# A nanobody against a bacterial DUF4160 protein

The surface that this nanobody covered on its target, a bacterial DUF4160 domain-containing protein, had two parts. One was a strand near the N-terminus, ending in a loop with a phenylalanine. The other was a neighbouring helical face that mixed hydrophobic and charged side chains.

Target sequence: MPTVLNVFGYRFFFYSNDHDPPHIHVEKGNATAKFLLRPIELVKSKGFGAKDLKEIRKFIELYQLTLERSWNEYFDNK

Starting nanobody: EVQLVESGGGLVRAGGSLRLSCAASLRTTNISNPVMGWFRQDPGKEREFVAAINLNTGVASYPDSVKGRFTISKDNARNAVYLQMNNLKPEDTAVYYCAVHIIFAGTGRSKDYWGQGTQVTVSS

Predicted structure:
């Protein structure tokens, strides 16, 4: 099961078969995005506007250590 | 269960300052990584992120529209945050909502909690 964190209307998750480098997927409604965690960098986006992507980046900054820990914990046991 | 108690809204002239306060009333639970902050919304517009701070790390984030004018600070003993709003502009007029996001330790589940909002009006 992918790891899920719901933050202020955004769903942050991993796919169960995700691969390095560490990253996070984000969705809201039909919009989706993928960001690297180290450094925080947008990889791809569909349906989000520029204002939304800036906000998502700010939330990733707020939760960066939690997201990195969740990635390591999930994939270290595989 | 979490309850949020907001205060500090009101009417101010452009160029003035206001200080918003929000305290979270937390039941005894195993809580990790609380993030508290403020969003604002005018009628007919989308909700806008204003400021947030991670209560564990002290990391704070702001959108460009308020950076340098607004400052969020925390008081972990009270699970509270304060938003100092300086050099206010008519564009800052909105209902300001306090919010907290909590991760429940052990389960990994998380949830958002929202205040009822406080009106800030900036007159020219």
């Amino acid at each position: 099961m992918p790891t899920v964190l719901n933050v202020f209307g955004y769903r942050f998750f991993f796919y169960s078969n995700d691969h390095d480098p560490p990253h996070i997927h984000v969705e809201k409604g039909n919009a989706t995005a993928k960001f690297l965690l180290r450094p925080i960098e947008l990889v791809k986006s569909k349906g989000f506007g520029a204002k939304d992507l800036k906000e998502i980046r700010k939330f990733i900054e707020l939760y960066q250590l939690t997201l990195e820990r969740s990635w390591n914990e999930y994939f270290d046991n595989k | 269960e979490v309850q949020l108690v907001e205060s500090g809204g009101g009417l101010v002239r452009a160029g003035g300052s206001l200080r918003l306060s929000c305290a979270a009333s937390l039941r005894t639970t195993n809580i990790s990584n609380p993030v508290m902050g403020w969003f604002r919304q005018d009628p007919g517009k989308e909700r806008e992120f204003v400021a947030a701070i991670n209560l564990n790390t002290g990391v704070a984030s702001y959108p460009d529209s308020v950076k340098g004018r607004f400052t969020i600070s925390k008081d972990n003993a009270r699970n509270a945050v304060y938003l100092q709003m300086n050099n206010l502009k008519p564009e800052d007029t909105a209902v300001y909502y306090c919010a907290v996001h909590i991760i429940f330790a052990g389960t990994g589940r998380s949830k958002d909690y929202w205040g009822q909002g406080t009106q800030v009006t900036v007159s020219s």

Nothing here was measured: the structures were predicted, and every judgement about binding was drawn from them.

In the starting model, the nanobody's CDR3 loop lay along target residues L5 to F8, while CDR1, CDR2 and part of the framework covered the helical face. Each step edited the baseline, meaning the best design so far, and was compared with it. Target residues are always labelled as such, and all others belong to the binder.

## CDR2 against the helix

The first step, S61V in CDR2, improved predicted binding. Like the serine before it, the valine rested against target K58 and L62. A nonpolar side chain probably suited the leucine and the lysine's hydrocarbon stem better than a hydroxyl did. S61V entered the baseline.

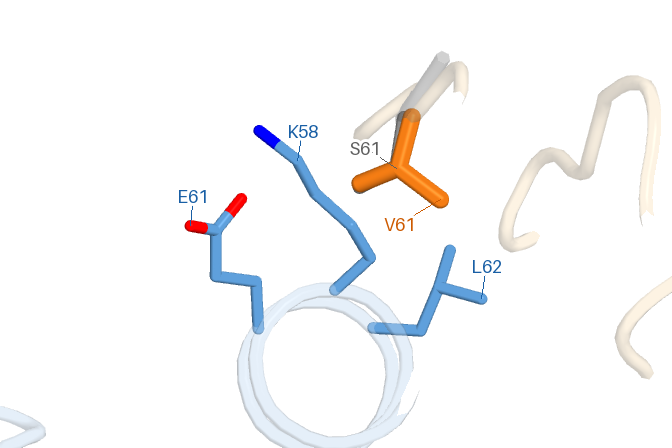
S61V beside target K58, E61 and L62, with the old side chain in gray, the new one in orange and the target residues in blue. Only one of the repeated predictions is pictured each time, with dashes for its possible hydrogen bonds; the text goes by what most predictions agree on, which may be fewer bonds.

## CDR3 along the strand

S110G in CDR3 was predicted to be harmful and was dropped. The serine had hydrogen-bonded to the backbone of target N6, which glycine only grazed, and H101 also lost its bond to target Y63. Removing the hydroxyl likely cost the loop an anchor.

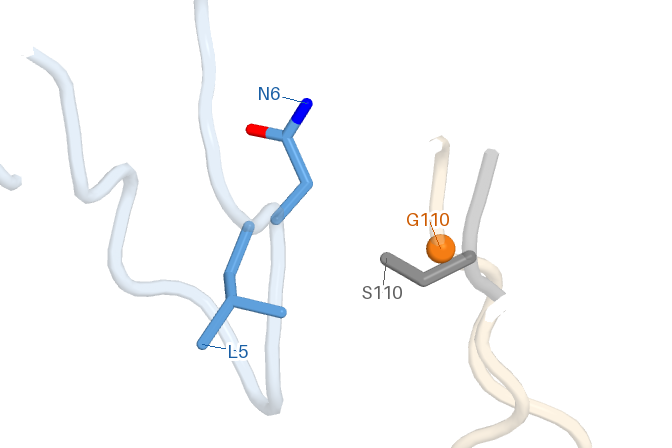
S110G beside target L5 and N6.

The next step paired A99V with I103S, both in CDR3, and left predicted binding about unchanged. Valine kept alanine's contact with target F8, although W114 lost its own. Serine hardly reached target L5, where isoleucine had rested, suggesting that this contact was dispensable. Neither edit was kept.

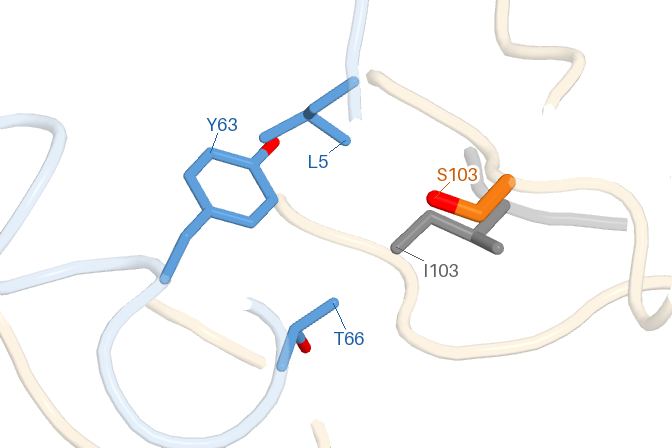
I103S with target L5, Y63 and T66.

H101V, also in CDR3, was predicted to diminish binding. Histidine had hydrogen-bonded to the target's N6 backbone and Y63 side chain while nestling against target V7, F8 and Y63. Valine kept only the contacts with target V7 and F8, and D112 lost its hold on the latter. A ring able both to pack and to hydrogen-bond seemed to suit this junction of strand and helix, and H101 stayed.

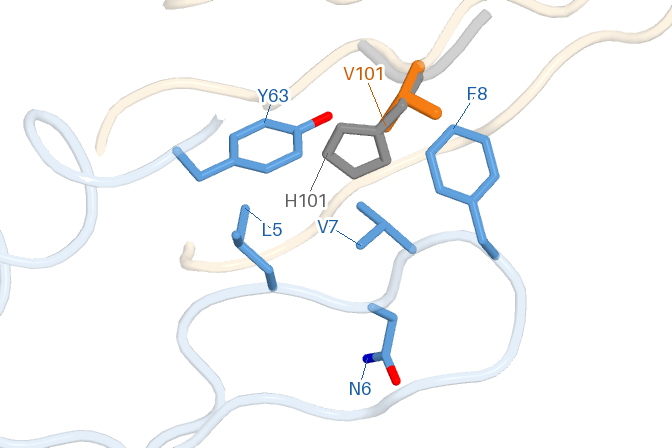
H101V among target L5, N6, V7, F8 and Y63.

## The rims of the helix and strand

N33S in CDR1 was predicted to be harmless, though it brought no gain. The shorter serine gave up asparagine's hydrogen bond to target T66, so that bond apparently contributed little. The baseline did not change.

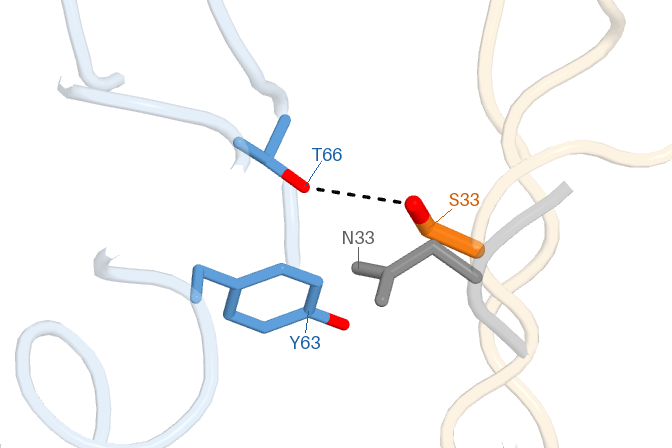
N33S near target Y63 and T66.

Back in CDR3, S110Q left predicted binding essentially unchanged and was not adopted. Glutamine preserved the bond to the target N6 backbone, added one to the target V4 backbone and lay against target L5, which I103 ceased to cover. The cost of ordering a long, flexible side chain may have offset the additions.

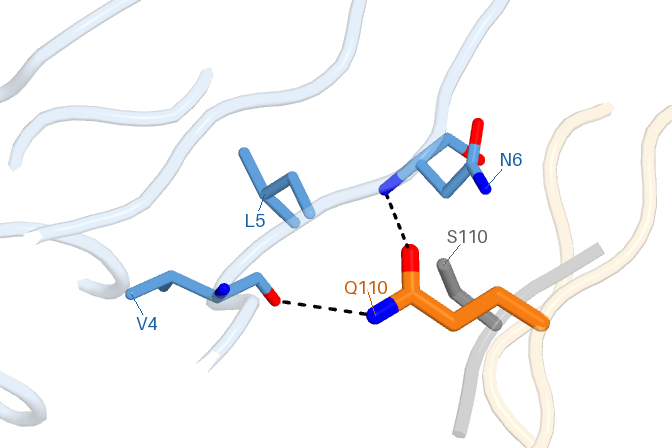
S110Q beside target V4, L5 and N6.

V59I in CDR2 was predicted to be tolerated, without benefit. Valine had only brushed target E61 and L62, and isoleucine merely skimmed the latter, so the extra carbon seemed to find nothing to fill. V59 remained.

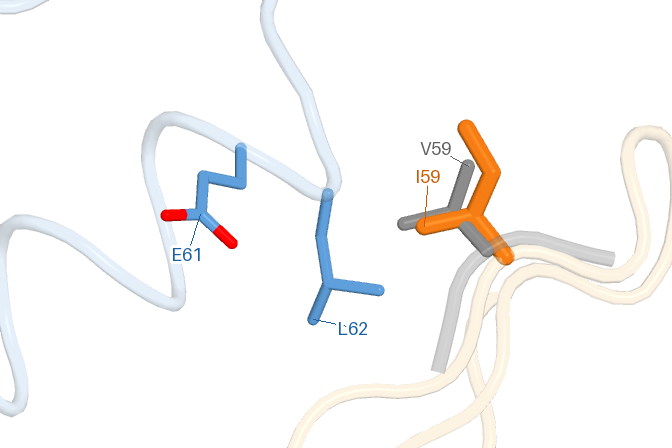
V59I near target E61 and L62.

S110N was predicted to boost binding and joined the baseline. Where serine had bonded only to the target N6 backbone, asparagine also bonded to the target V4 backbone and leaned on target L5. An amide can both donate and accept hydrogen bonds, which suits an exposed strand edge. Glutamine had made the same contacts, so these alone did not explain the gain; perhaps the shorter asparagine made them with less strain.

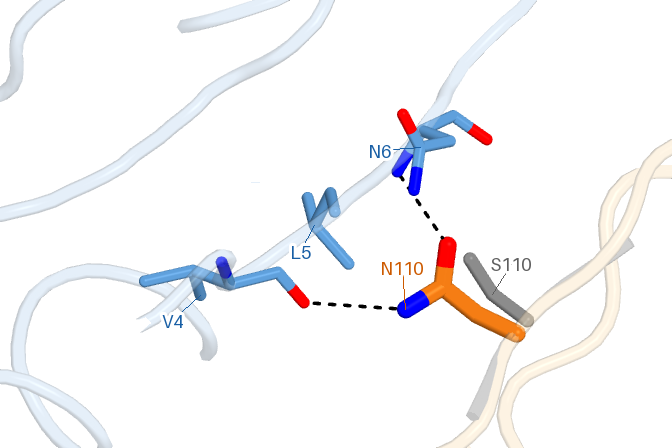
S110N beside target V4, L5 and N6.

Together, P34M in CDR1 and I103L in CDR3 were predicted to be advantageous, and both were carried forward. Position 34 had no stable contact with the target before or after. Leucine only grazed target L5 and T66, whereas isoleucine had sat firmly against the former. N33 also lost its bond to target T66, and E48 its salt bridge to target K51. The contacts did not account for the improvement, and neither edit could be credited alone.

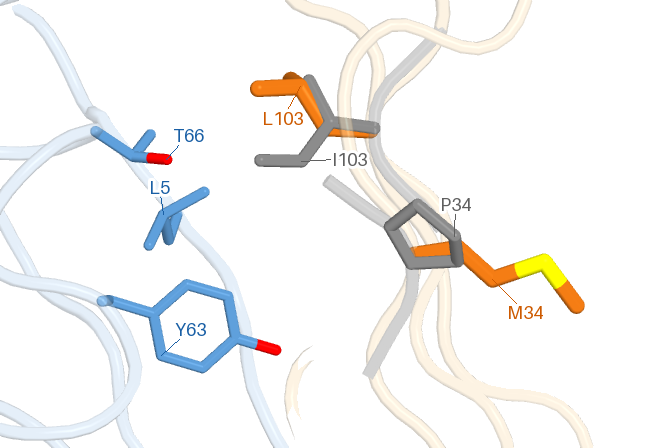
P34M and I103L with target L5, Y63 and T66.

## The loop at the end of the strand

Combining G108V and D112V in CDR3 reduced predicted binding, so the pair was discarded. Position 108 lost a faint contact with target V4. Aspartate had lain against target V7 and F8 and hydrogen-bonded to the latter's backbone, while valine retained only nonpolar contact with target F8. H101 also lost its bond to target N6. This step could not separate the effects of the two edits.

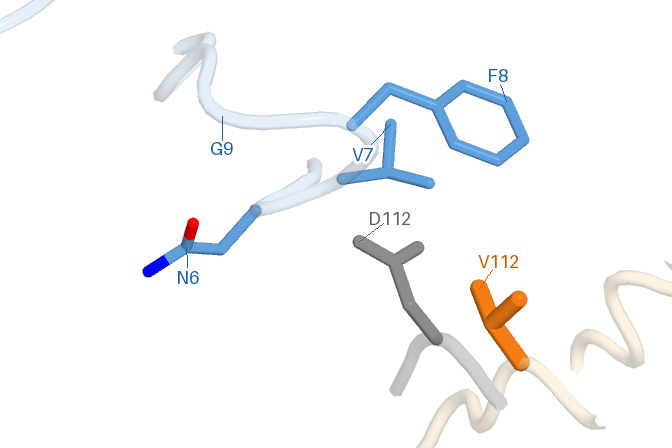
D112V beside target N6, V7, F8 and G9.

D112L, made alone, was expected to hurt binding. Leucine still touched target V7 and F8, but its side chain could not accept a hydrogen bond from the backbone. H101 lost its bond to target N6, and both it and A99 slipped off target F8. The aspartate was retained.

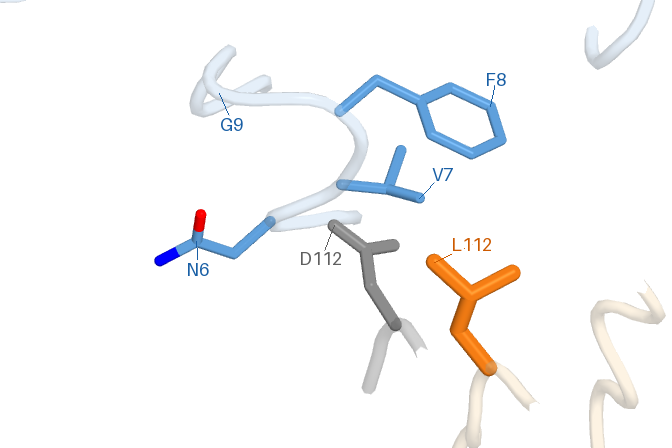
D112L beside target N6, V7, F8 and G9.

With D112I, predicted binding was sharply reduced. Isoleucine made no lasting contact with the target, and H101 again lost its bond to target N6. Gains elsewhere, including a salt bridge from D64 to target K58, did not compensate. Every hydrophobic replacement had removed the bond to the target F8 backbone, suggesting that D112, which stayed, held CDR3 in register.

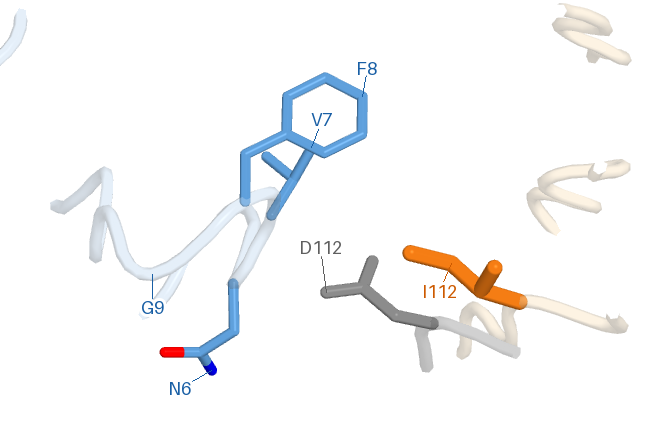
D112I beside target N6, V7, F8 and G9.

## The helical face and its border with the strand

The CDR2 pair I53P and T57E was predicted to be severely damaging and was rejected. Proline grazed target L62 as isoleucine had, and glutamate lost threonine's light touch on target L65. Nearby, N54 lost its bond to the target L62 backbone, and the backbone of Y62 lost its bond to target K58. Proline may have distorted the loop, but the new charge could also have contributed.

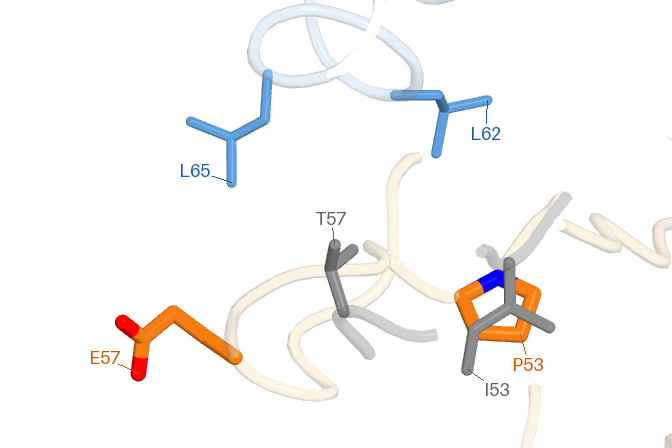
I53P and T57E with target L62 and L65.

L103W in CDR3 was predicted to diminish binding. Tryptophan pressed against target V4, L5 and T66, where leucine had made little contact at all. The added contacts did not explain the decline, although the bulky ring may have been awkward to accommodate. The baseline kept leucine.

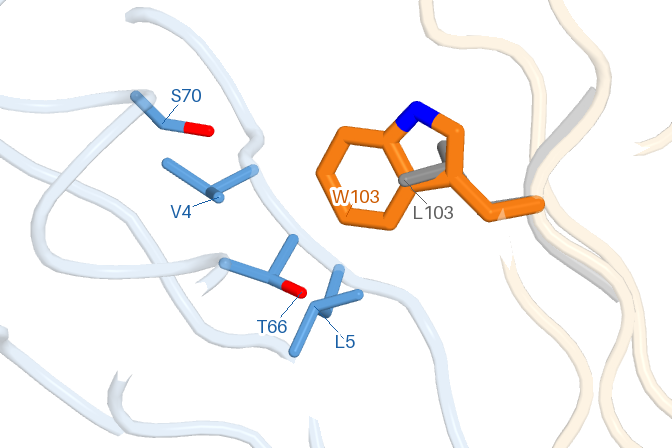
L103W among target V4, L5, T66 and S70.

Making V59R and V61I together in CDR2 left predicted binding much the same. Unlike the valine at 59, arginine lay firmly along target E61 and L62 and bonded to the former's backbone. Isoleucine added target F59 to the existing contacts at 61. These extra contacts brought no evident benefit, and neither edit was kept.

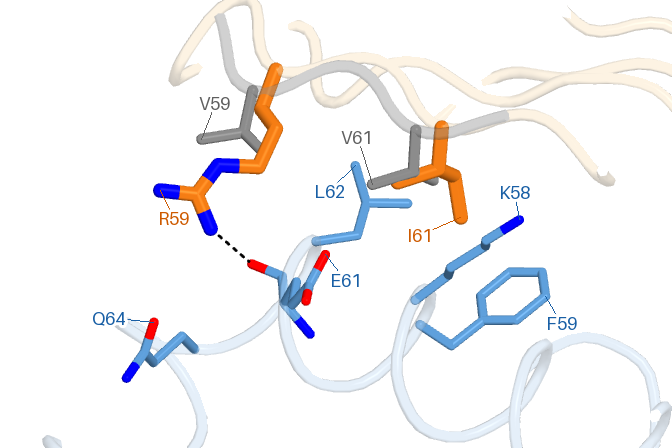
V59R and V61I with target K58, F59, E61, L62 and Q64.

N33R in CDR1 with N110I in CDR3 was predicted to be very harmful, and the pair was dropped. The nanobody could not be placed reliably, so its new contacts were unknown. Isoleucine's side chain could not have replaced asparagine's bonds to the target V4 and N6 backbone, and arginine might have crowded target Y63 and T66. Either edit could have been responsible.

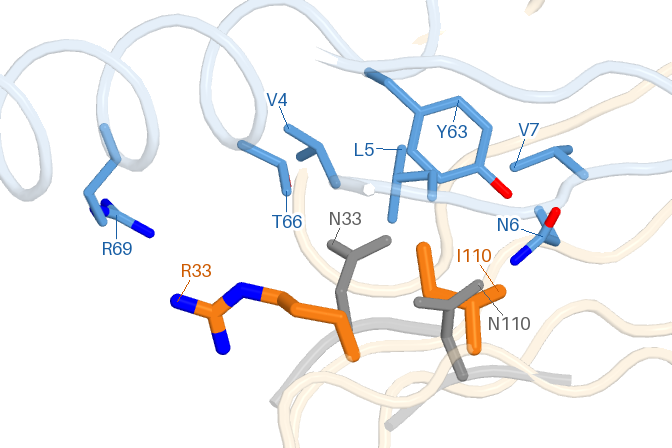
N33R and N110I laid onto the baseline's pose, near target V4, L5, N6, Y63 and T66.

V61Y in CDR2 was expected to hurt binding badly and was not retained. Tyrosine bonded to target E55 and touched target K58 and F59, but it lost valine's contact with target L62, and the nanobody shifted on the target. The ring was probably too large for the original arrangement.

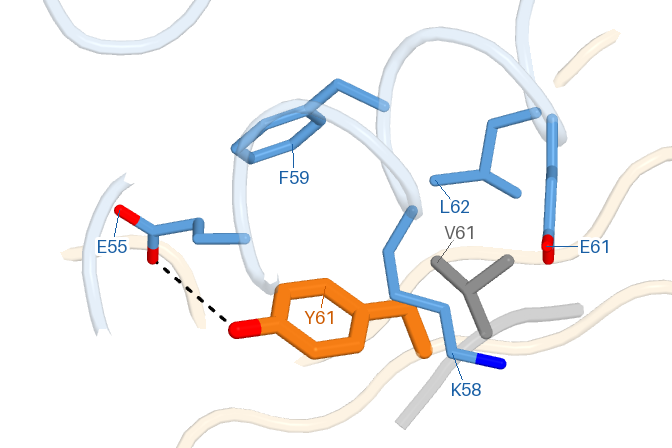
V61Y among target E55, K58, F59, E61 and L62.

At the same position, V61P was predicted to be tolerated but no better, so valine stayed. Proline kept the contacts with target K58 and L62 and added target E61, while Y62 lost its bond to target K58 and D64 its salt bridge to target K54. A compact nonpolar side chain again appeared to fit.

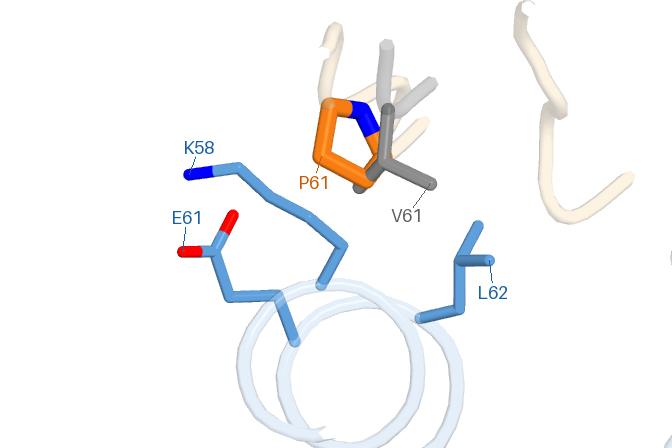
V61P beside target K58, E61 and L62.

## The whole interface

The best design carried P34M, S61V, I103L and S110N. Its predicted binding was greatly improved over the start, and its interface was modelled with confidence.

Final nanobody: EVQLVESGGGLVRAGGSLRLSCAASLRTTNISNMVMGWFRQDPGKEREFVAAINLNTGVAVYPDSVKGRFTISKDNARNAVYLQMNNLKPEDTAVYYCAVHILFAGTGRNKDYWGQGTQVTVSS

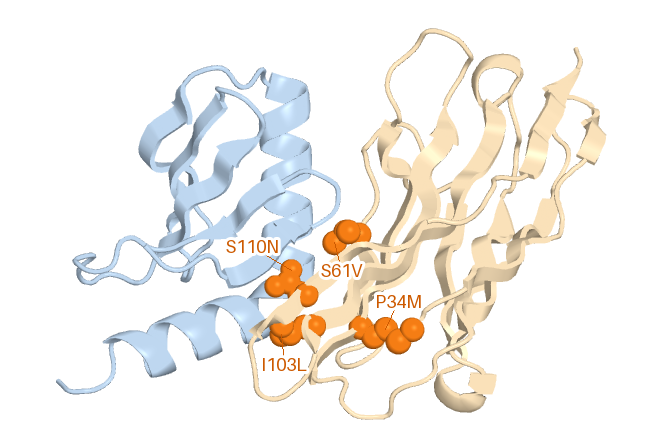
The final complex, with the target in pale blue, the binder in pale orange and the side chains that differ from the start as orange spheres.

Along the target's strand and loop, the predictions favored polar side chains that hydrogen-bond to the backbone: N110 to target V4 and N6, H101 to target N6, and D112 to target F8. H101 also bridged to target Y63, while V35, F39, A99 and W114 gave target F8 a hydrophobic surround.

On the helix, they favored a modest nonpolar residue at 61 against target K58 and L62, alongside contacts from F49 and A52 and hydrogen bonds from N54 and the Y62 backbone. M34 and L103 were supported only as a pair, and positions 33 and 59 tolerated conservative edits. The predictions argued against stripping hydrogen-bonding groups from 101, 110 or 112, placing large aromatic rings at 61 or 103, and combining proline at 53 with glutamate at 57.